User: The target is a secreted protein, possibly a single domain of it: MSIHTRPWRLPLAALLLGLSGAALAHNPICECEEVQAGEIRCKGGFSDGSGAPGVTLDVIGYDEQILVPGKLGADSTLTFKRPDGEFYVLFDAGPGHVVEIDHADIAAP

The starting antibody Fv is: VH: QVQLVQSGAEVKKPGSSVKVSCKASGYGPHIGLISWVRQAPGQGLEYLGYIFPVKGWINYNEKFKGRVTITADKSTSTAYMELSSLRSEDTAVYYCARNHVNSSRDGYLGVWGQGTMVTVSS VL: DVVMTQSPLSLPVTLGQPASISCRSSQSLLDEDGNTNLNWFQQRPGQSPRRLIYKASNRASGVPDRFSGSGSGTDFTLKISRVEAEDVGVYYCMQDLQWPLTFGQGTKLEIK

Predicted structure:
């Protein structure tokens, strides 16, 4: 959810910035796959093609406890051992820039 | 699949409080980020606030600040919304909703509870 | 607060024909990241709302491709290419650019 609270003081300034032209949306994305039995690799980034190095990637149990706290590496990936039981992966670039991936959606290739 | 199951209908007097629960159930019942939305009879939708328990994020619509309290119990996968100092105009169906996110393709408010009717009458 | 205004408020449609619902915001919904923060929801009779469209034009999972969203800035449209009986209900736009999130007043779609 994009929960963004920004006070606009000069709405005409937003009009002037419109000339810079936004090309592609900057939506957070995160894709995870099981690269071998018991190992999951996630790659984070944004829909405009930019990477997400250093962005928090947590593995969270269904009891809402963080099982594996993590950060994406310089290549925008993180590899971790598949937890026992039920979990989800949380890409967390801050409020309004989060992606959840349920463990059931991490299908083997 | 995850379902949000809400507590039953309530009838309240003006000036009292109501607390509505929202429990994640079904396959994989994790709570996630829970939003609260209401709908007065024959009217549209109005956003109240949210809680994201794993991150400790809470925010309220300013119209309700001071009257609304949103909490969660992670051990039971249950969120709560309490509205105090009830007025007749607070009569509405109250919904909880959460994101069910997959690579941002699912967007926001993808899973909704069944709604809880709260009637405030003098 | 960002005011969301829908038209029409009532939309009788012949089965099998297209339908179009407009939504206007009181300010641009374009954010710094180039996203247009506009969503569409469907509420069938007696049911909870269901998300159809996010970021103005992206269909949510499981939403038939006869639903499409378009628009930019302050003017947005939800289209149904061929209305089916199951499409009866109320449609809401919602902005998620600014806190608090706000909804349009709804458009009731009915079969003539």
């Amino acid at each position: 959810m994009s929960i963004h609270t920004r006070p606009w003081r000069l709405p005409l300034a937003a009009l002037l910035l419109g000339l810079s032209g936004a090309a592609l949306a900057h939506n957070p994305i995160c894709e995870c796959e099981e690269v071998q039995a018991g190992e999951i690799r996630c790659k984070g980034g944004f829909s405009d093609g930019s990477g997400a190095p250093g962005v928090t990637l947590d593995v969270i149990g269904y009891d809402e406890q963080i099982l594996v706290p993590g950060k994406l590496g310089a290549d925008s990936t993180l590899t971790f051992k598949r937890p026992d039981g039920e979990f989800y992966v949380l890409f967390d670039a801050g409020p309004g820039h989060v992606v959840e991936i349920d463990h059931a959606d991490i299908a083997a290739p | 699949q995850v379902q949000l199951v809400q507590s039953g209908a309530e009838v309240k007097k003006p000036g009292s409080s109501v607390k509505v629960s929202c429990k994640a159930s079904g396959y994989g019942p994790h709570i996630g980020l829970i939003s609260w939305v209401r709908q007065a009879p024959g009217q549209g939708l109005e956003y109240l606030g949210y809680i994201f328990p794993v991150k400790g994020w809470i925010n309220y619509n300013e119209k309700f600040k001071g009257r609304v309290t949103i909490t969660a119990d992670k051990s039971t996968s249950t969120a709560y919304m309490e509205l105090s100092s009830l007025r007749s105009e607070d009569t509405a169906v109250y919904y909880c909703a959460r994101n069910h996110v997959n690579s941002s393709r699912d967007g926001y408010l993808g899973v909704w509870g069944q709604g809880t009717m709260v009637t405030v009458s003098s | 607060d960002v005011v969301m205004t829908q038209s029409p408020l009532s939309l009788p449609v012949t089965l099998g024909q297209p339908a179009s619902i407009s939504c206007r915001s009181s300010q641009s919904l374009l954010d710094e990241d180039g996203n247009t923060n506009l969503n569409w929801f469907q509420q069938r009779p007696g049911q909870s709302p269901r998300r159809l469209i996010y970021k103005a034009s992206n269909r949510a999972s499981g939403v038939p491709d006869r639903f499409s969203g378009s628009g930019s800035g302050t003017d947005f449209t939800l289209k149904i290419s061929r209305v089916e009986a199951e499409d009866v209900g109320v449609y809401y736009c919602m902005q998620d650019l600014q806190w608090p999130l706000t909804f349009g007043q709804g458009t009731k779609l009915e079969i003539k």

Expert: The structures and binding effects discussed here all come from computation rather than measurement.

User: Numbering each chain sequentially, how would you describe the impact of heavy-chain H30Y on binding?

Expert: Strongly positive, the prediction says. In CDR-H1, histidine rests against target Y62 and Y88. Tyrosine keeps those aromatic neighbours and adds a hydrogen bond to target E100, plausibly because its hydroxyl reaches farther. The pose adjusts, so heavy-chain N99 also bonds to E100 while heavy-chain R98 loses its salt bridge there. H30Y enters the parent sequence, the best design so far.

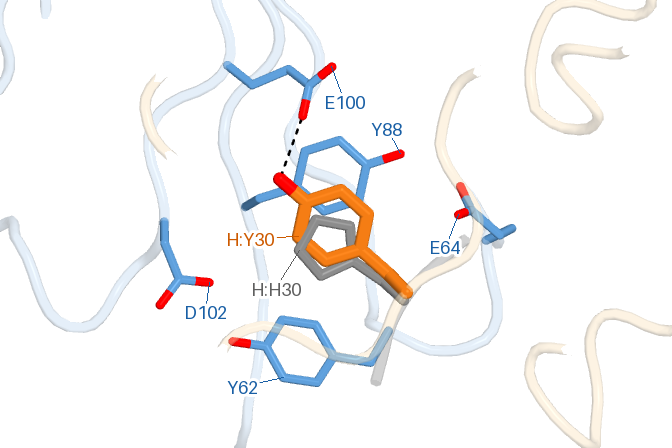
Heavy-chain H30Y, with the old side chain in gray, the new one in orange, and target Y62, Y88 and E100 among the residues in blue. The close-ups each come from a single predicted structure, whose polar contacts are dashed; the text goes by what most predictions agree on, which may be fewer bonds.

User: If light-chain D96H were made, would you call the result a stronger or weaker binder?

Expert: Neither; it is predicted to be comparable to before. This CDR-L3 position makes no lasting contact with the target as aspartate or histidine. The pose moves and the bond from heavy-chain N99 to target E100 goes, at no evident cost. The parent sequence stays as it is.

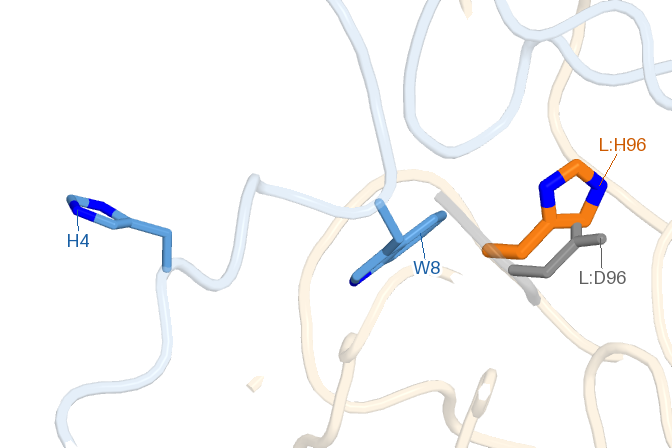
Light-chain D96H, shown with target H4 and W8.

User: Would the variant with heavy-chain G28M and V54K be a stronger or a weaker candidate for binding the target?

Expert: Much weaker, it seems from the modelling. In the parent sequence, G28 in CDR-H1 grazes target Y62 and D102, and V54 in CDR-H2 nestles against target I60, E64 and I66. The variant cannot be placed reliably, so there are no new contacts to read. Lysine may suit that partly hydrophobic patch poorly, or the loop may need glycine's flexibility. Both changes are dropped.

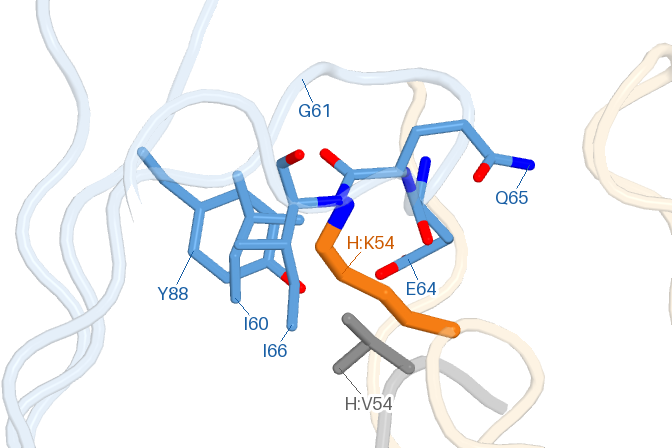
Heavy-chain V54K laid onto the parent sequence's pose, with target I60, E64 and I66.

User: How would you describe the impact of heavy-chain P29S and K55R?

Expert: Positive, going by the prediction. In CDR-H1, proline lies against target Y62, whereas serine only brushes it, and the backbone of neighbouring heavy-chain G28 gains a hydrogen bond to Y62. In CDR-H2, arginine keeps lysine's salt bridges to target D58 and D92 but gives up contact with target L90. A more flexible loop could help, as could arginine's broad charged group between the acids; this round does not separate them. Both join the parent sequence.

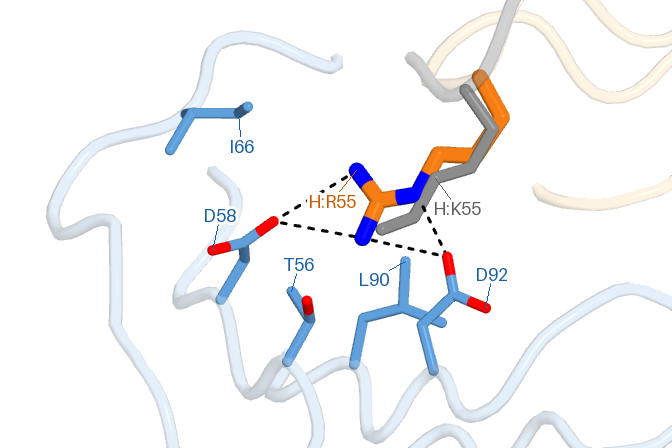
Heavy-chain K55R, shown with target D58, L90 and D92.

User: With heavy-chain V54R and light-chain K55L, would you call the result a stronger or weaker binder?

Expert: Weaker, as computed. Arginine trades valine's contact with target I60 for a hydrogen bond to target Y88, contact with L90 and a salt bridge to E100. However, the pose shifts, the backbones of heavy-chain I31 and G32 lose their bonds to target E64, and heavy-chain F52 leaves L90. In CDR-L2, leucine loses lysine's hydrogen bond to target N27. The losses appear to outweigh the gains, and neither change is kept.

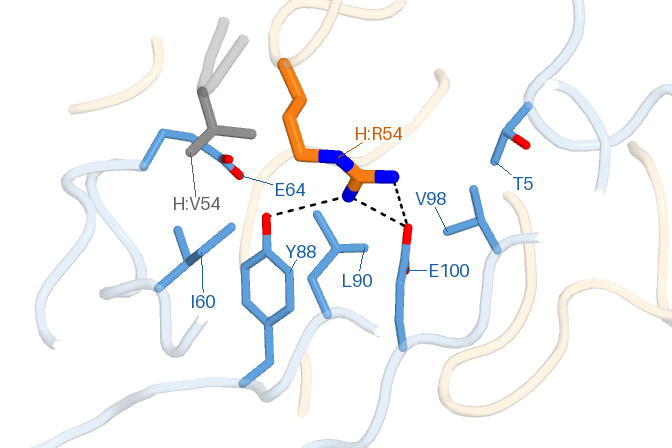
Heavy-chain V54R, shown with target I60, E64, Y88, L90 and E100.

User: Would the light-chain N35D variant be a stronger or a weaker candidate?

Expert: Weaker, the prediction suggests. This CDR-L1 asparagine hydrogen-bonds to target N27. Aspartate instead sits against target H26 and bonds to its backbone, while light-chain D33 loses its own backbone bond to H26. Replacing an amide with an acid removes a hydrogen-bond donor, which may be what N27 needs. The parent sequence keeps asparagine.

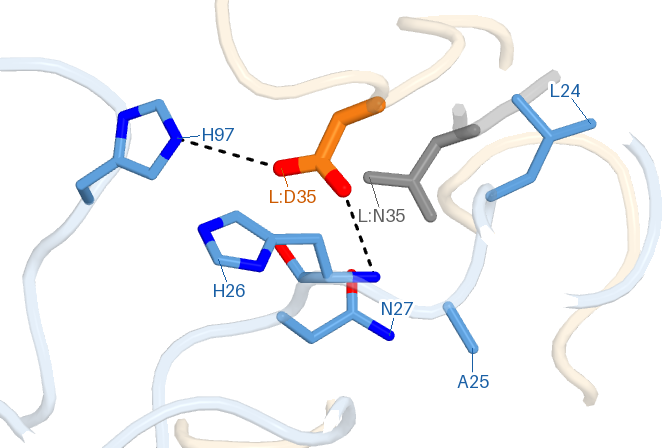
Light-chain N35D, shown with target H26, N27 and H97.

User: What impact would heavy-chain G107V with light-chain D31Q and W99Y have on binding?

Expert: A negative one is expected. Neither the CDR-H3 position, 107, nor the CDR-L3 position, 99, holds the target before or after. In CDR-L1, D31 has no lasting contact and glutamine only skims target A25 and N27. Light-chain D33 stops leaning on target H26 as the pose moves, but the contacts offer little further explanation. None of these carries forward.

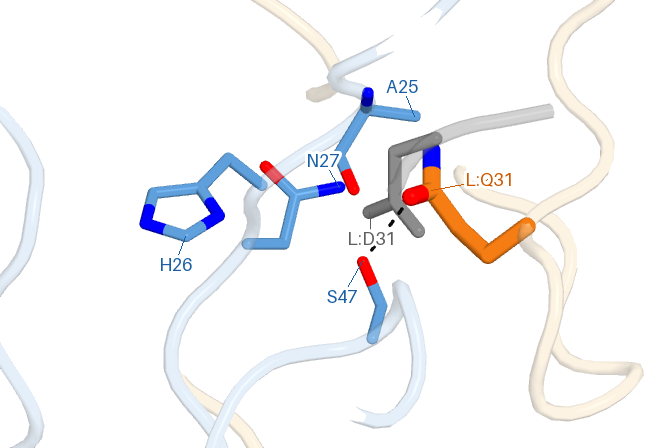
Light-chain D31Q with target A25, H26 and N27, the old binder laid onto the new pose.

User: If heavy-chain G32P, F52N and S104G were made, would the binder be stronger or weaker?

Expert: Far weaker, by prediction. In the parent sequence, the G32 backbone bonds to target E64, F52 lies on target L90, and S104 lightly meets target V99. No dependable pose emerges for the variant. Proline lacks a backbone NH to donate and asparagine lacks phenylalanine's hydrophobic ring, so either could be costly, though no single change can be blamed. All are discarded.

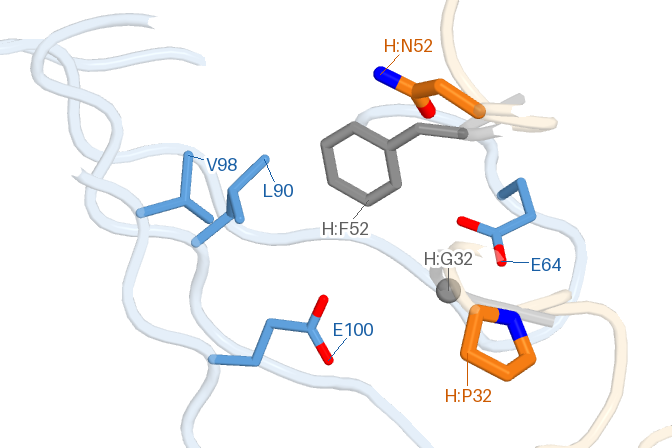
Heavy-chain F52N and G32P laid onto the parent sequence's pose, with target E64, L90, V98 and E100.

User: Would heavy-chain I31L and R105V with light-chain N58Q make a stronger or a weaker candidate?

Expert: Stronger, it seems from the computation. Leucine keeps the CDR-H1 backbone bond to target E64 without isoleucine's close packing there. Positions 105 in CDR-H3 and 58 in CDR-L2 have no persistent target contact in either form. Elsewhere, heavy-chain R98 regains its salt bridge to target E100, and heavy-chain framework S77 bonds to the backbone of target Y62 as heavy-chain G28 loses its bond to that residue. The benefit looks indirect and cannot be assigned to one change. All three enter the parent sequence.

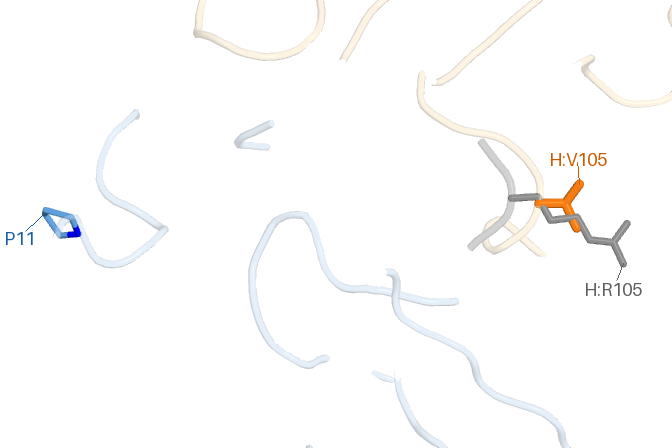
Heavy-chain R105V, shown with target P11.

User: How would you describe the impact of heavy-chain V101Q and N102S with light-chain W99L?

Expert: Negligible, according to the prediction. In CDR-H3, V101 rests on target D102, while N102 bonds to the backbones of target E100 and D102 and to D105. Their replacements only graze target E100 and, for serine, V99. Light-chain position 99 stays unengaged. Heavy-chain W57 picks up target G94 and V98 in the shifted pose, which might offset the losses. The parent sequence is unchanged.

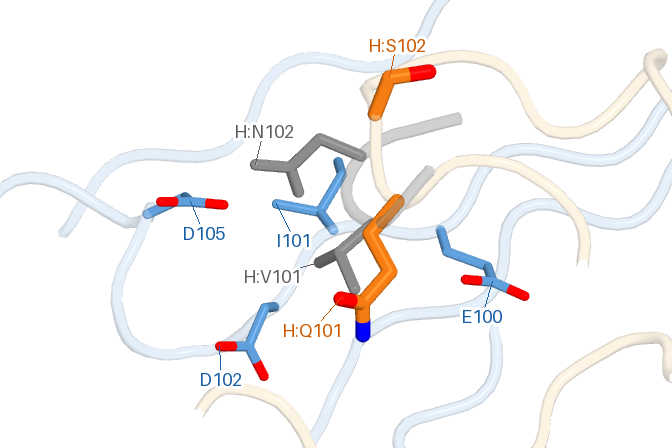
Heavy-chain N102S and V101Q, shown with target E100, D102 and D105.

User: If heavy-chain S104K and light-chain E32S were made, would you call the result stronger or weaker?

Expert: Much weaker, as modelled. S104 in CDR-H3 now fits against target V99, a contact lysine does not keep. E32 in CDR-L1 forms a salt bridge with target R9; serine instead makes a backbone bond to target L10 and touches L15. The salt bridge from heavy-chain R98 to target E100 also goes. Lost charge pairing and extra bulk beside V99 are both plausible causes, and neither change is retained.

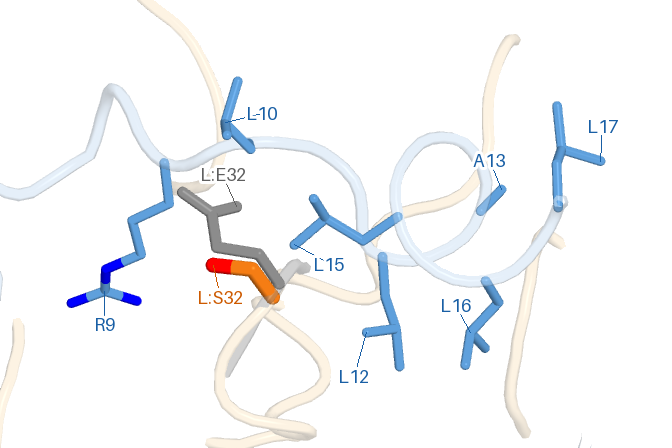
Light-chain E32S, shown with target R9, L10 and L15.

User: Would heavy-chain V105Y with light-chain N35I be a stronger or a weaker candidate?

Expert: Weaker, the modelling suggests. Heavy-chain position 105 still has no steady partner. Isoleucine touches target N27 but cannot make asparagine's side-chain hydrogen bond. In the altered pose, heavy-chain Y50 meets target W8, but heavy-chain Y27 and Y30 lose their bonds to target D105 and E100, respectively. The parent sequence stands.

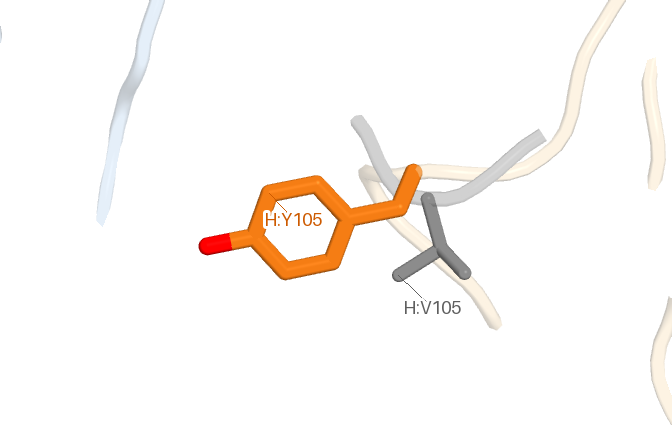
Heavy-chain V105Y, with no target residue near enough to be drawn.

User: How would you describe the impact of light-chain N35I alone?

Expert: Negative, in the prediction. The hydrogen bond to target N27 again becomes simple packing, and the effect reaches the other chain: heavy-chain Y30 and R98 both let go of target E100. This change is therefore enough to do harm without heavy-chain V105Y. Since aspartate also fares poorly here, the amide probably helps set the antibody's orientation. Asparagine stays.

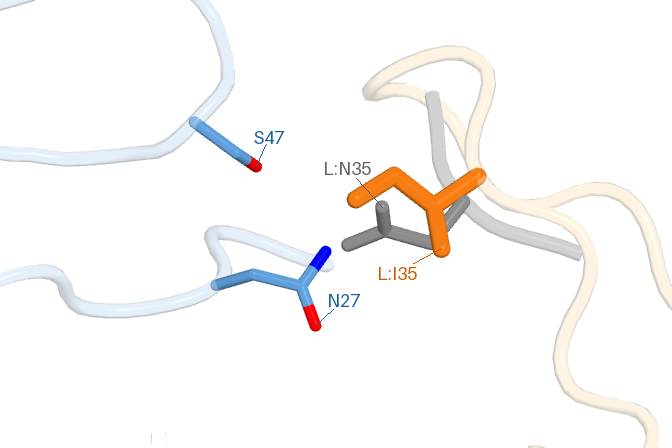
Light-chain N35I with target N27 and S47, the old binder laid onto the new pose.

User: If only light-chain W99L were made, would the binder be stronger or weaker?

Expert: Neither; its computed binding is about the same. Tryptophan and leucine both lack a stable target contact from this CDR-L3 position, so the large ring appears dispensable. The change is not adopted.

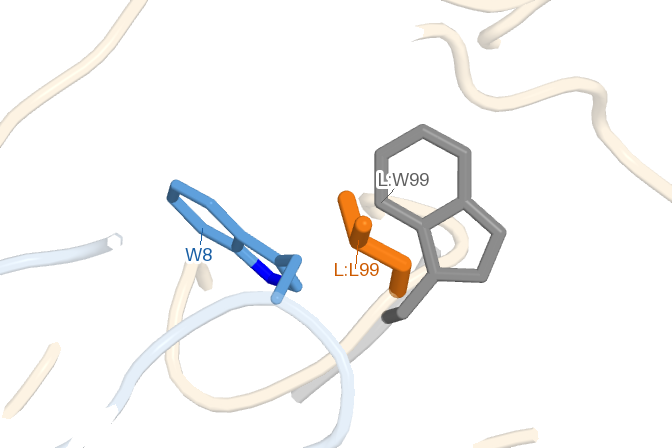
Light-chain W99L, shown with target W8.

User: Would heavy-chain N102S with light-chain N35I be a stronger or a weaker candidate?

Expert: Far weaker, it seems from the prediction. Serine gives up the bonds to target E100, D102 and D105 for a glancing contact with E100, and isoleucine again touches target N27 without bonding. Heavy-chain Y27 and Y30 lose their hydrogen bonds too. The drop exceeds that for N35I alone, although N102S is tolerated alongside heavy-chain V101Q and light-chain W99L. Perhaps the CDR-H3 bonds matter more once the light-chain bond is gone. Neither change is kept.

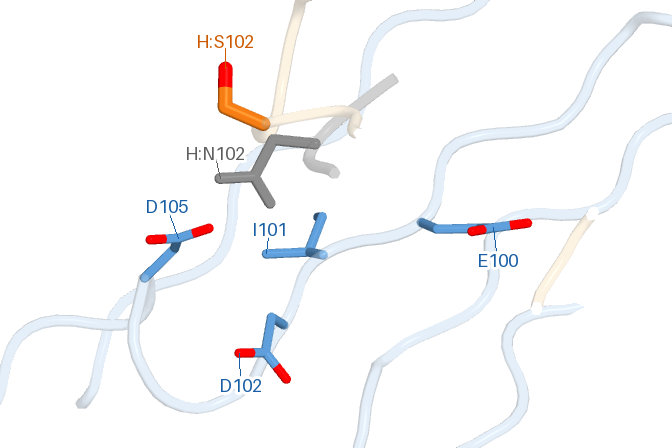
Heavy-chain N102S, shown with target E100, I101, D102 and D105.

User: Which design comes out best overall?

Expert: The one carrying heavy-chain P29S, H30Y, I31L, K55R and R105V with light-chain N58Q. It is predicted to bind far better than the starting design, with a confidently modelled interface.

Its sequence is: VH: QVQLVQSGAEVKKPGSSVKVSCKASGYGSYLGLISWVRQAPGQGLEYLGYIFPVRGWINYNEKFKGRVTITADKSTSTAYMELSSLRSEDTAVYYCARNHVNSSVDGYLGVWGQGTMVTVSS VL: DVVMTQSPLSLPVTLGQPASISCRSSQSLLDEDGNTNLNWFQQRPGQSPRRLIYKASQRASGVPDRFSGSGSGTDFTLKISRVEAEDVGVYYCMQDLQWPLTFGQGTKLEIK

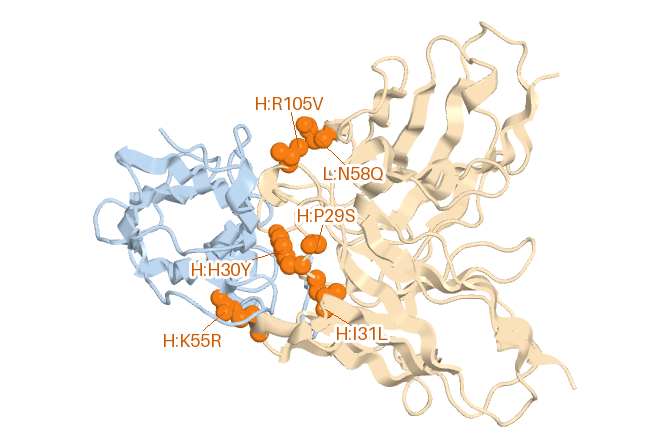
The whole final complex, with the target in pale blue, the binder in pale orange and the side chains that differ from the start as orange spheres.

User: What does this target want from a binder?

Expert: The predictions favor hydrogen-bond donors and positive charges placed to meet its acidic residues, with hydrophobic contacts alongside. The clearest single gain is tyrosine at heavy-chain 30, lying against target Y62 and Y88 and bonding to E100. In the best design, heavy-chain R55 pairs with target D58 and D92, heavy-chain R98 pairs with target E100, and the backbone at heavy-chain 31 and 32 holds target E64. Nonpolar heavy-chain F52 and V54 cover target L90 and I60. Heavy-chain N102 bonds to target E100, D102 and D105, though its importance depends on context, and small heavy-chain S104 fits against target V99.

On the light chain, the predictions favor asparagine at 35 for target N27, and disfavor aspartate or isoleucine there. Light-chain K55 also bonds to target N27, and acidic light-chain E32 meets target R9. The single changes at light-chain 96 and 99 offer nothing.

Other cautions are less certain because they come from combined changes: long positive side chains at heavy-chain 54 or 104, proline at heavy-chain 32, loss of the ring at heavy-chain 52, and loss of charge at light-chain 32 or 55. Overall, the predictions favor adding contacts while preserving the hold on target E64, E100 and N27.